# A minibinder interface on a putative restriction endonuclease

The starting design is a 93-residue helical minibinder set against a putative restriction endonuclease from Methylobacter tundripaludum.

Target sequence: MRAVSIGLKVKIKRGNDVRFYYPDVQVACEEEADRYYNEHPCLIVEVLSDSTQRIDRTEKLMAYQTIECLQEYVLLSQDSPYLEVYRRRTAWQRESFSEKQSVTLESIDLTLAVEALYS

Starting binder sequence: MTFEEVLKEQVDMALEMVEEEEEEDEEYEEDYDPEYSEEMIERKARRLRRMFRFLYLIYESQYKPFSDEESKDEFIELADEMIQKFLERYENQ

Predicted starting complex, target first:
Amino acid sequence: MRAVSIGLKVKIKRGNDVRFYYPDVQVACEEEADRYYNEHPCLIVEVLSDSTQRIDRTEKLMAYQTIECLQEYVLLSQDSPYLEVYRRRTAWQRESFSEKQSVTLESIDLTLAVEALYS
Amino acid sequence: MTFEEVLKEQVDMALEMVEEEEEEDEEYEEDYDPEYSEEMIERKARRLRRMFRFLYLIYESQYKPFSDEESKDEFIELADEMIQKFLERYENQ
């Protein structure tokens, strides 16, 4: 069973450099040894804000790609039915989905209608 | 741990995260505007709403759908109640 967390930090190691990020939602597809951070998320979701959307699409996208087990990264609009999915399978190409569309998050076997997130 | 207990734990973590972000913003603000601050709080509530809707969809998919519709309604009501309590906490700042 996948562990879902809000507000739990993600630890990213790159050689001697260690960084912590706080994704809005994350799913661990493997059991984690530490309750205070996740090293093995398979899915990360960020809700876009005016102040963070550039960082979400640049710095965070690049940092999260280094997590070997991460399969998908999702960016959600706050107010209107819109989301973007970036997947390891597609070499992190942007896939955009809007109000009348559905998307499958392969990492967790979830098919969702974009509108369901805004109802 | 019951499903309700899991939900409450996730809500508490989300509220703590949002509060930490607000404290950082206050350190860097030079021009404080009460109406602007109220709007920022409403934006954070909308962010929480998106997070909880996503959380709901994930839990629904991982657990077989709630054993009945009553359990589903209880989850949605609890999430909405927690968002309302968040809003009320910041009305008295």

Binder helix 2 supplies most of the interface. Its Phe54 sits among target Val45, Leu76, Leu105, Leu112 and Leu117, flanked by the binder's Met51, Leu55, Leu57 and Ile58. Earlier in that helix, Arg46 and Arg47 form salt bridges with target Asp79 and Asp24, respectively. Helix 1 lies along target Val4 to Gly7.

All structures and binding outcomes here are computed predictions, not measurements. Each trial alters the template, meaning the best design so far. Residues belong to the binder unless assigned to the target.

## Along helix 2

Trial 1 puts glutamine in place of Arg47, lysine in place of Arg50, methionine in place of Tyr59 and leucine in place of Ser61. Following these substitutions, the target is predicted to be bound less well than by the template. No reliable complex emerges, so removal of the charge facing target Asp24 is only a possible cause.

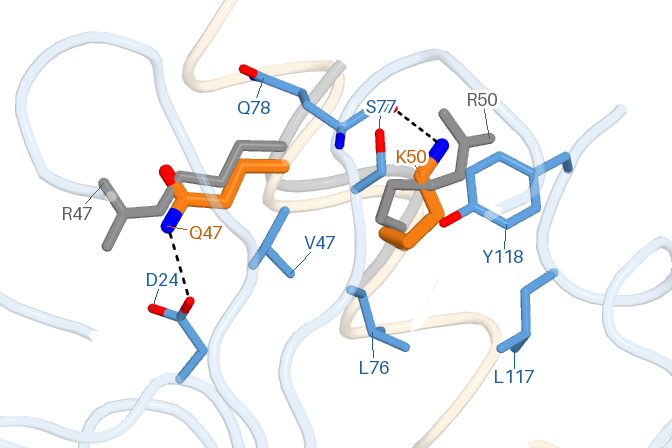
Lysine in place of Arg50 and glutamine in place of Arg47 near target Asp24 and Gln78, with old side chains gray, new ones orange and target residues blue. In every panel, a dashed line is a polar contact in that particular model; the text follows the consensus of the predictions, so the two can differ.

Trial 2 has serine in place of Arg46 and leucine in place of Gln62. On this prediction, binding would be about the same, and the template stays. Ser46 trades the salt bridge for hydrogen bonds to target Asp79 and the Gln78 backbone, which may compensate. Leu62 keeps the contact with target Arg2.

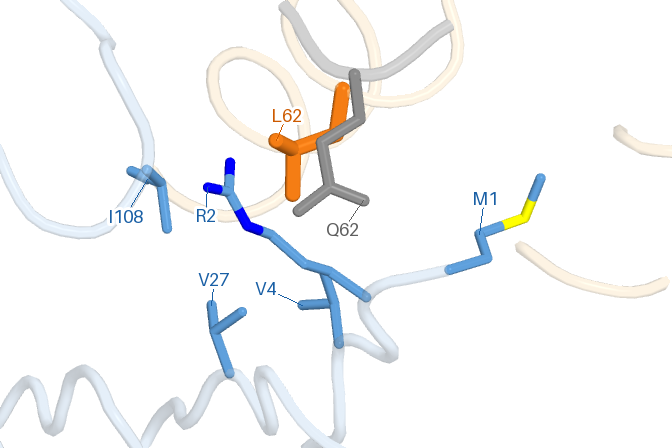
Leucine in place of Gln62, near target Met1 and Arg2.

Trial 3 assesses histidine in place of Arg47 with proline in place of Leu55, and modelled binding is weaker than the template's. The binder cannot be placed with confidence. Histidine, mostly neutral, probably pairs poorly with target Asp24, while proline may distort the helix where leucine meets target Ile6.

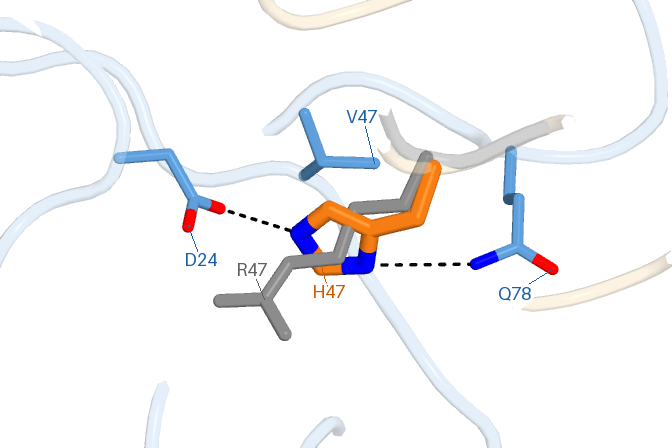
Histidine in place of Arg47, near target Asp24 and Val47.

Trial 4 puts lysine in place of Arg47, valine in place of both Arg50 and Ile58, and histidine in place of Ser61. Predicted affinity turns out higher, and all four are carried forward. Lys47 preserves the salt bridge to target Asp24. Val50 gives up arginine's hydrogen bonds but rests against target Leu76, Gln78 and Tyr118, while Val58 only grazes the surface. Where serine scarcely reaches target Leu110, His61 lies against it and hydrogen-bonds to the backbone of target Ile108 and Asp109. This added reach may help, although no substitution is isolated.

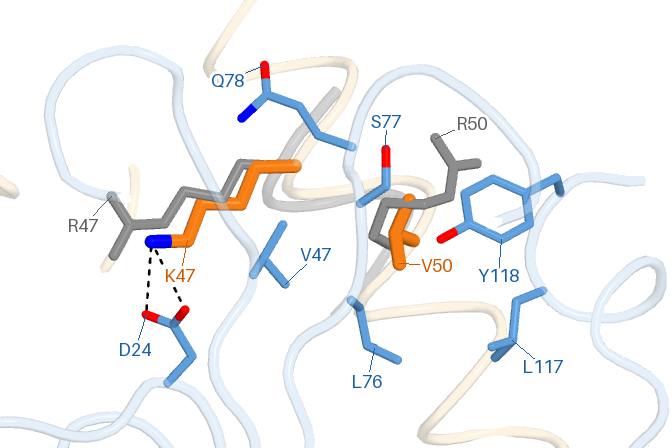
Valine in place of Arg50 and lysine in place of Arg47, near target Asp24, Leu76 and Tyr118.

In trial 5, the variant with methionine in place of Arg53 and phenylalanine in place of Glu74 is predicted to engage the target less strongly than the template. Met53 still touches target Leu117 but loses the hydrogen bond to the target's Ser119 backbone. Position 74, on helix 3, has no lasting contact, so any effect there is probably indirect.

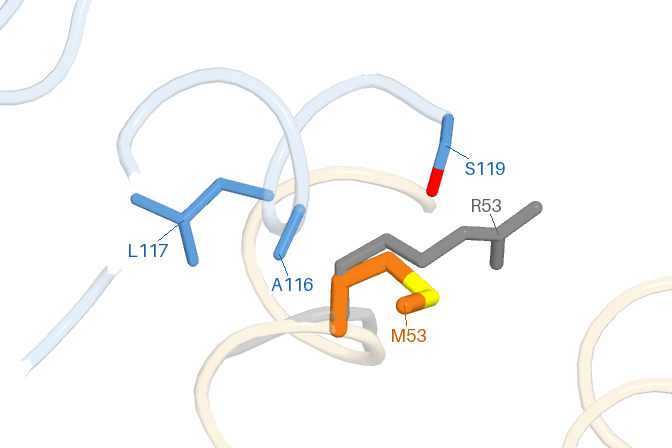
Methionine in place of Arg53, near target Leu117 and Ser119.

Trial 6 has lysine in place of Glu23 and leucine in place of Gln62, and is expected to associate less readily than the template. Leu62 touches target Arg2 but cannot keep the hydrogen bond that glutamine makes to its backbone in this template. That loss may matter, as may the charge reversal at loop position 23, despite its lack of steady contact.

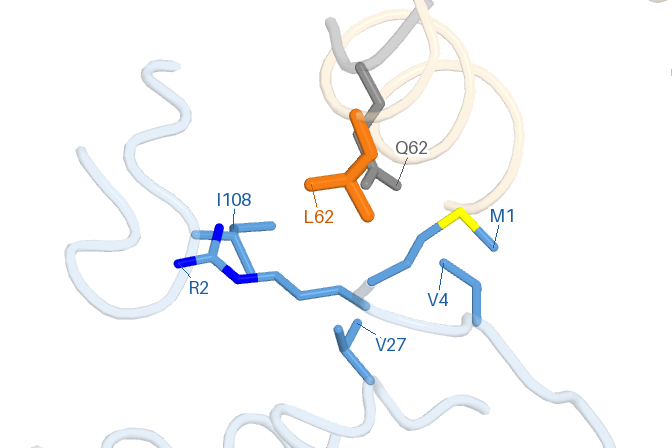
Leucine in place of Gln62, beside target Met1, Arg2 and Val4.

## The middle of helix 2 and its flanks

Trial 7 puts alanine in place of both Arg46 and Arg53, isoleucine in place of Phe54 and proline in place of Leu55. Following these substitutions, the target is predicted to be bound far less well. Ile54 falls short of target Leu76 and Leu105, and the alanines drop the polar links to target Asp79 and Ser119. A poorly filled pocket and a proline-strained helix could both contribute.

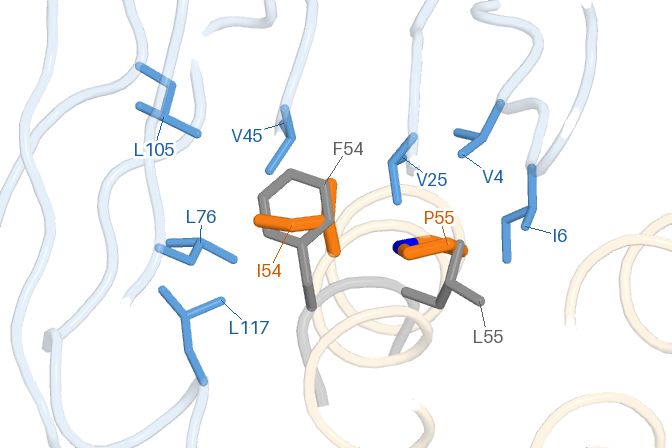
Isoleucine in place of Phe54 and proline in place of Leu55, near target Ile6, Val25 and Val45.

Trial 8 combines serine in place of Arg46 with methionine in place of Arg53. On this prediction, binding would be weaker. The new side chains touch target Gln78 and Leu117, respectively, which here apparently does not offset losing the salt bridge to target Asp79 and the hydrogen bond from position 53 to target Ser119.

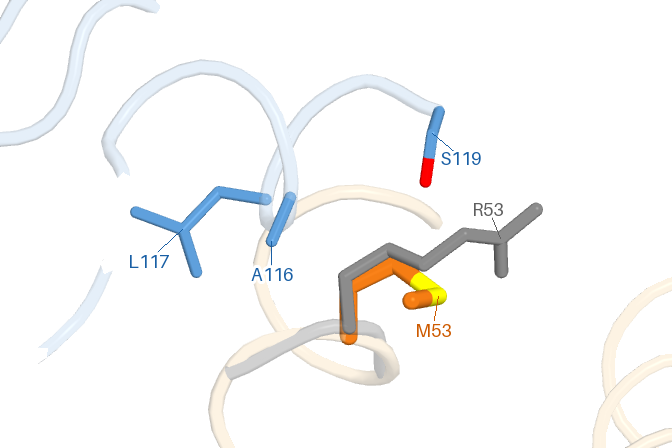
Methionine in place of Arg53, beside target Ala116, Leu117 and Ser119.

Trial 9 assesses arginine in place of both Glu23 and Val50, glutamine in place of Asp25 and tyrosine in place of Phe66, and computed binding is weaker than the template's. Arg50 recovers its hydrogen bonds to the backbone of target Gln78 and Leu117, while Arg49 loses its own to target Ser119. The three loop positions make no steady contact, and the contacts leave the outcome unexplained.

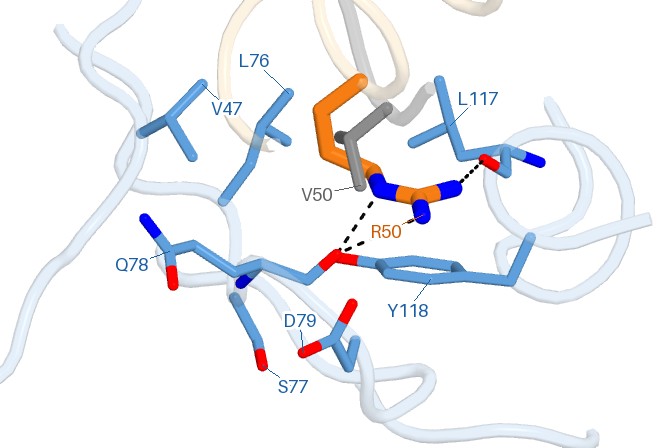
Arginine in place of Val50, near target Gln78, Leu117 and Tyr118.

With asparagine in place of Val50 and proline in place of Val58 in trial 10, predicted affinity turns out far lower. No dependable arrangement is found. Asparagine would bring a polar amide against target Leu76 and Tyr118, and proline may disrupt helix 2.

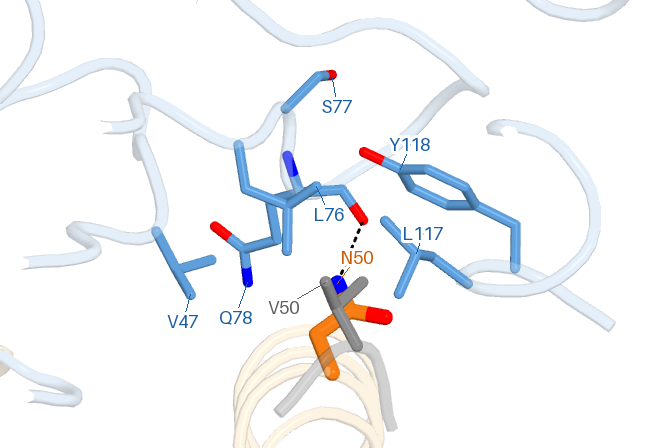
Asparagine in place of Val50, near target Leu76 and Tyr118.

In trial 11, the variant with isoleucine in place of Val50 and valine in place of Leu55 is modelled as engaging less strongly than the template. Ile50 keeps valine's neighbours and Val55 touches target Val4 and Ile6, but Arg49 and Arg53 lose their hydrogen bonds to target Ser119. Even conservative changes may shift how the helix sits.

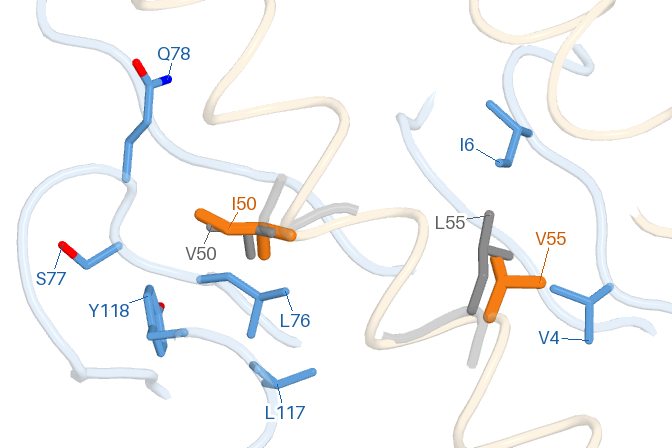
Isoleucine in place of Val50 and valine in place of Leu55, near target Ile6 and Leu76.

## The C-terminal end of helix 2

Trial 12 has aspartate in place of Glu24 and phenylalanine in place of Gln62. The variant is expected to associate more readily and becomes the template. Phe62 exchanges glutamine's hydrogen bond for contact with target Arg2, Val27 and Ile108. Covering this largely nonpolar patch is a plausible explanation, since binder position 24 has no steady contact, but the substitutions are not tested apart.

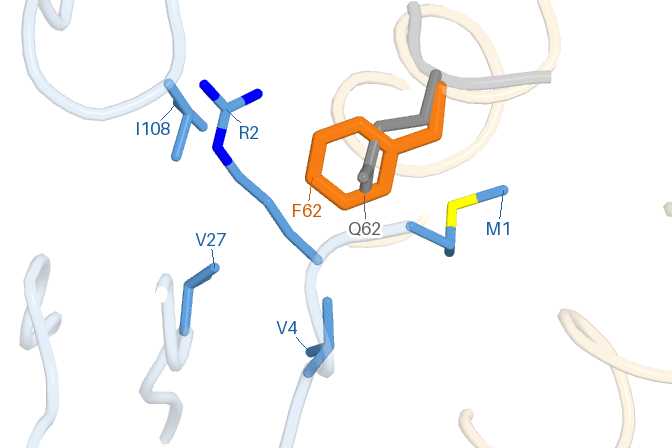
Phenylalanine in place of Gln62, near target Arg2, Val27 and Ile108.

Following trial 13's leucine in place of Phe62 and histidine in place of Tyr63, the target is predicted to be bound less well. Leu62 retains target Arg2 but loses target Val27 and Ile108. A new hydrogen bond from His63 to the target's Arg2 backbone apparently does not compensate.

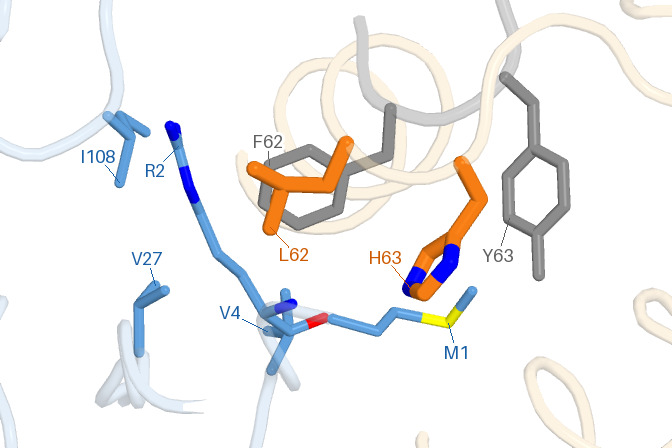
Leucine in place of Phe62 and histidine in place of Tyr63, near target Met1 and Arg2.

Trial 14 puts asparagine in place of Met13 and leucine in place of Phe62. On this prediction, binding would be weaker. Position 13 only brushes target Ile6 either way, while Leu62 merely skims target Val4, Val27 and Ile108. Together with trial 13, this suggests that the aromatic ring fills the site better.

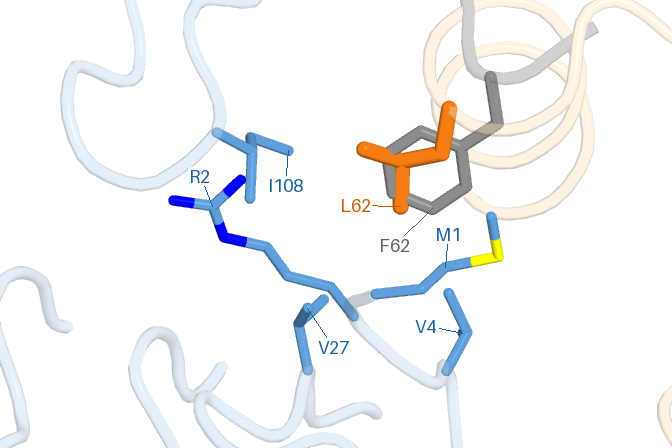
Leucine in place of Phe62, near target Val27 and Ile108.

## The rim and core of the interface

Trial 15 reassesses serine in place of Arg46 with methionine in place of Arg53. Modelled binding is stronger than the template's, and both are kept. As in trial 8, these positions lose their polar links while touching target Gln78 and Leu117. Elsewhere, Gln10 gains a hydrogen bond to the target's Val4 backbone, Met13 meets target Ile6, and Arg43 forms a backbone hydrogen bond with target Gln78. The two trials' templates differ only at positions 24 and 62, so those changes may let the binder settle differently.

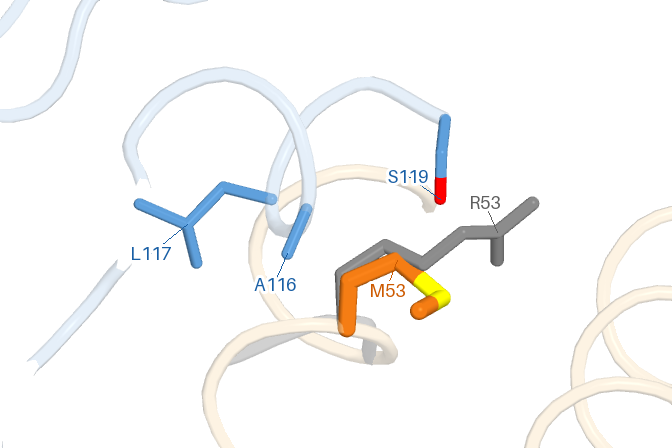
Methionine in place of Arg53, near target Ala116 and Leu117.

Trial 16 has asparagine in place of Met13, arginine in place of Asp24, lysine in place of Arg43 and isoleucine in place of Ala79. Predicted affinity turns out far lower. Asn13 loses target Ile6, Arg24 lacks the hydrogen bond that aspartate now makes to target Ser51, and Lys43 leaves target Gln78 for a salt bridge with target Asp50. Ile79 has no steady target contact but could disturb the binder's fold. The individual effects cannot be separated.

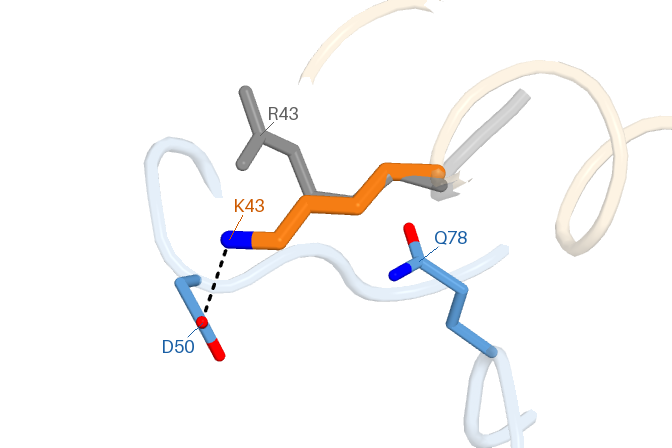
Lysine in place of Arg43, near target Asp50 and Gln78.

In trial 17, the variant with histidine in place of Tyr63 and lysine in place of Asp73 is predicted to engage less strongly than the template. Neither position holds a target contact before or after. Val50 shifts from target Val47 to Gln78, which offers no clear explanation.

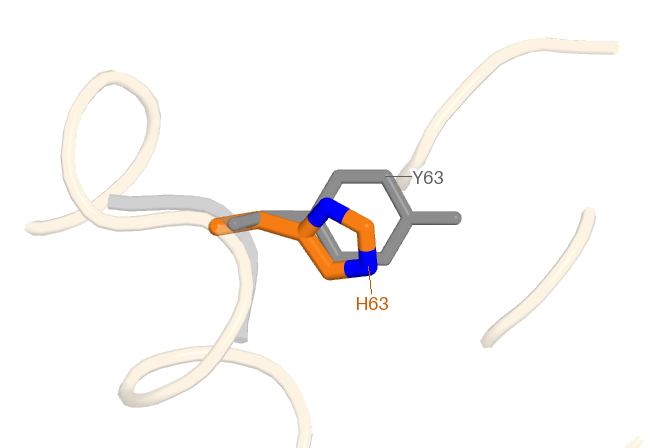
Histidine in place of Tyr63, with no target residue near enough to draw.

Trial 18 puts glutamate in place of Gln10, aspartate in place of both Glu23 and Phe62, and tryptophan in place of Phe54. The variant is expected to associate far less readily. Trp54 reaches target Leu43 and Ile108 but loses target Leu76 and Leu112, suggesting that the larger ring sits differently. Asp62 forms a salt bridge with target Arg2 but leaves target Ile108, to which His61 also loses its hydrogen bond. Glu10 drops the bond to target Val4, and Asp23 a faint contact with target Ser51.

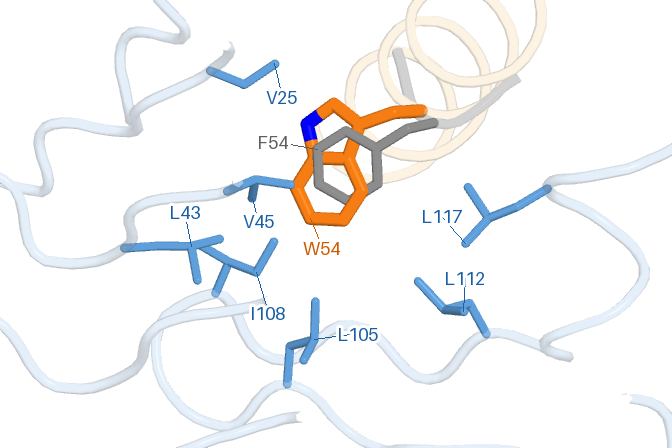
Tryptophan in place of Phe54, among target Val25, Leu43, Val45 and Leu105.

## The whole interface

The best design comes from trial 15. It is predicted to bind far better than the starting design, with a confidently modelled interface, and carries the new residues Asp24, Ser46, Lys47, Val50, Met53, Val58, His61 and Phe62.

Final binder sequence: MTFEEVLKEQVDMALEMVEEEEEDDEEYEEDYDPEYSEEMIERKASKLRVMFMFLYLVYEHFYKPFSDEESKDEFIELADEMIQKFLERYENQ

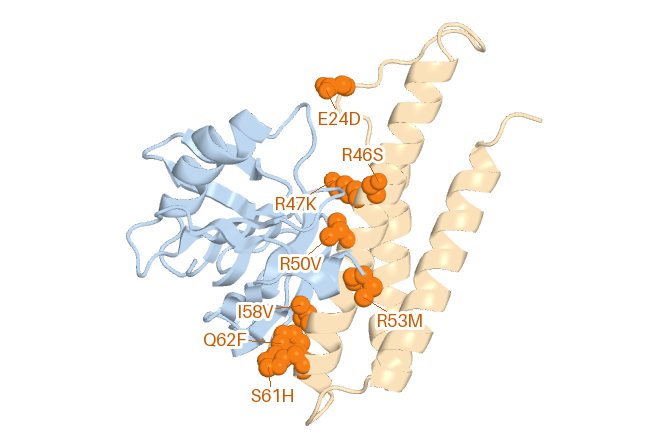
The final complex, with the target pale blue, the binder pale orange and side chains that differ from the start as orange spheres.

The predictions favor an unbroken helix 2 with a nonpolar face: phenylalanine at 54 in the central pocket, compact valine at 50, leucines at 55 and 57, and phenylalanine at 62 against target Arg2 and Ile108. Around that face, they favor a positive charge at 47 opposite target Asp24 and histidine at 61 within reach of the target backbone. Gln10, Met13, Asp24 and Arg43 of the binder appear to support the rim, whereas serine at 46 with methionine at 53 helps only in some sequence contexts.

Most of these preferences are inferred from grouped substitutions. With that caution, the predictions argue against proline in helix 2, isoleucine or tryptophan at 54, asparagine at 13 or 50, leucine or aspartate in place of Phe62, and positive charges in place of the acidic loop residues 23 and 24.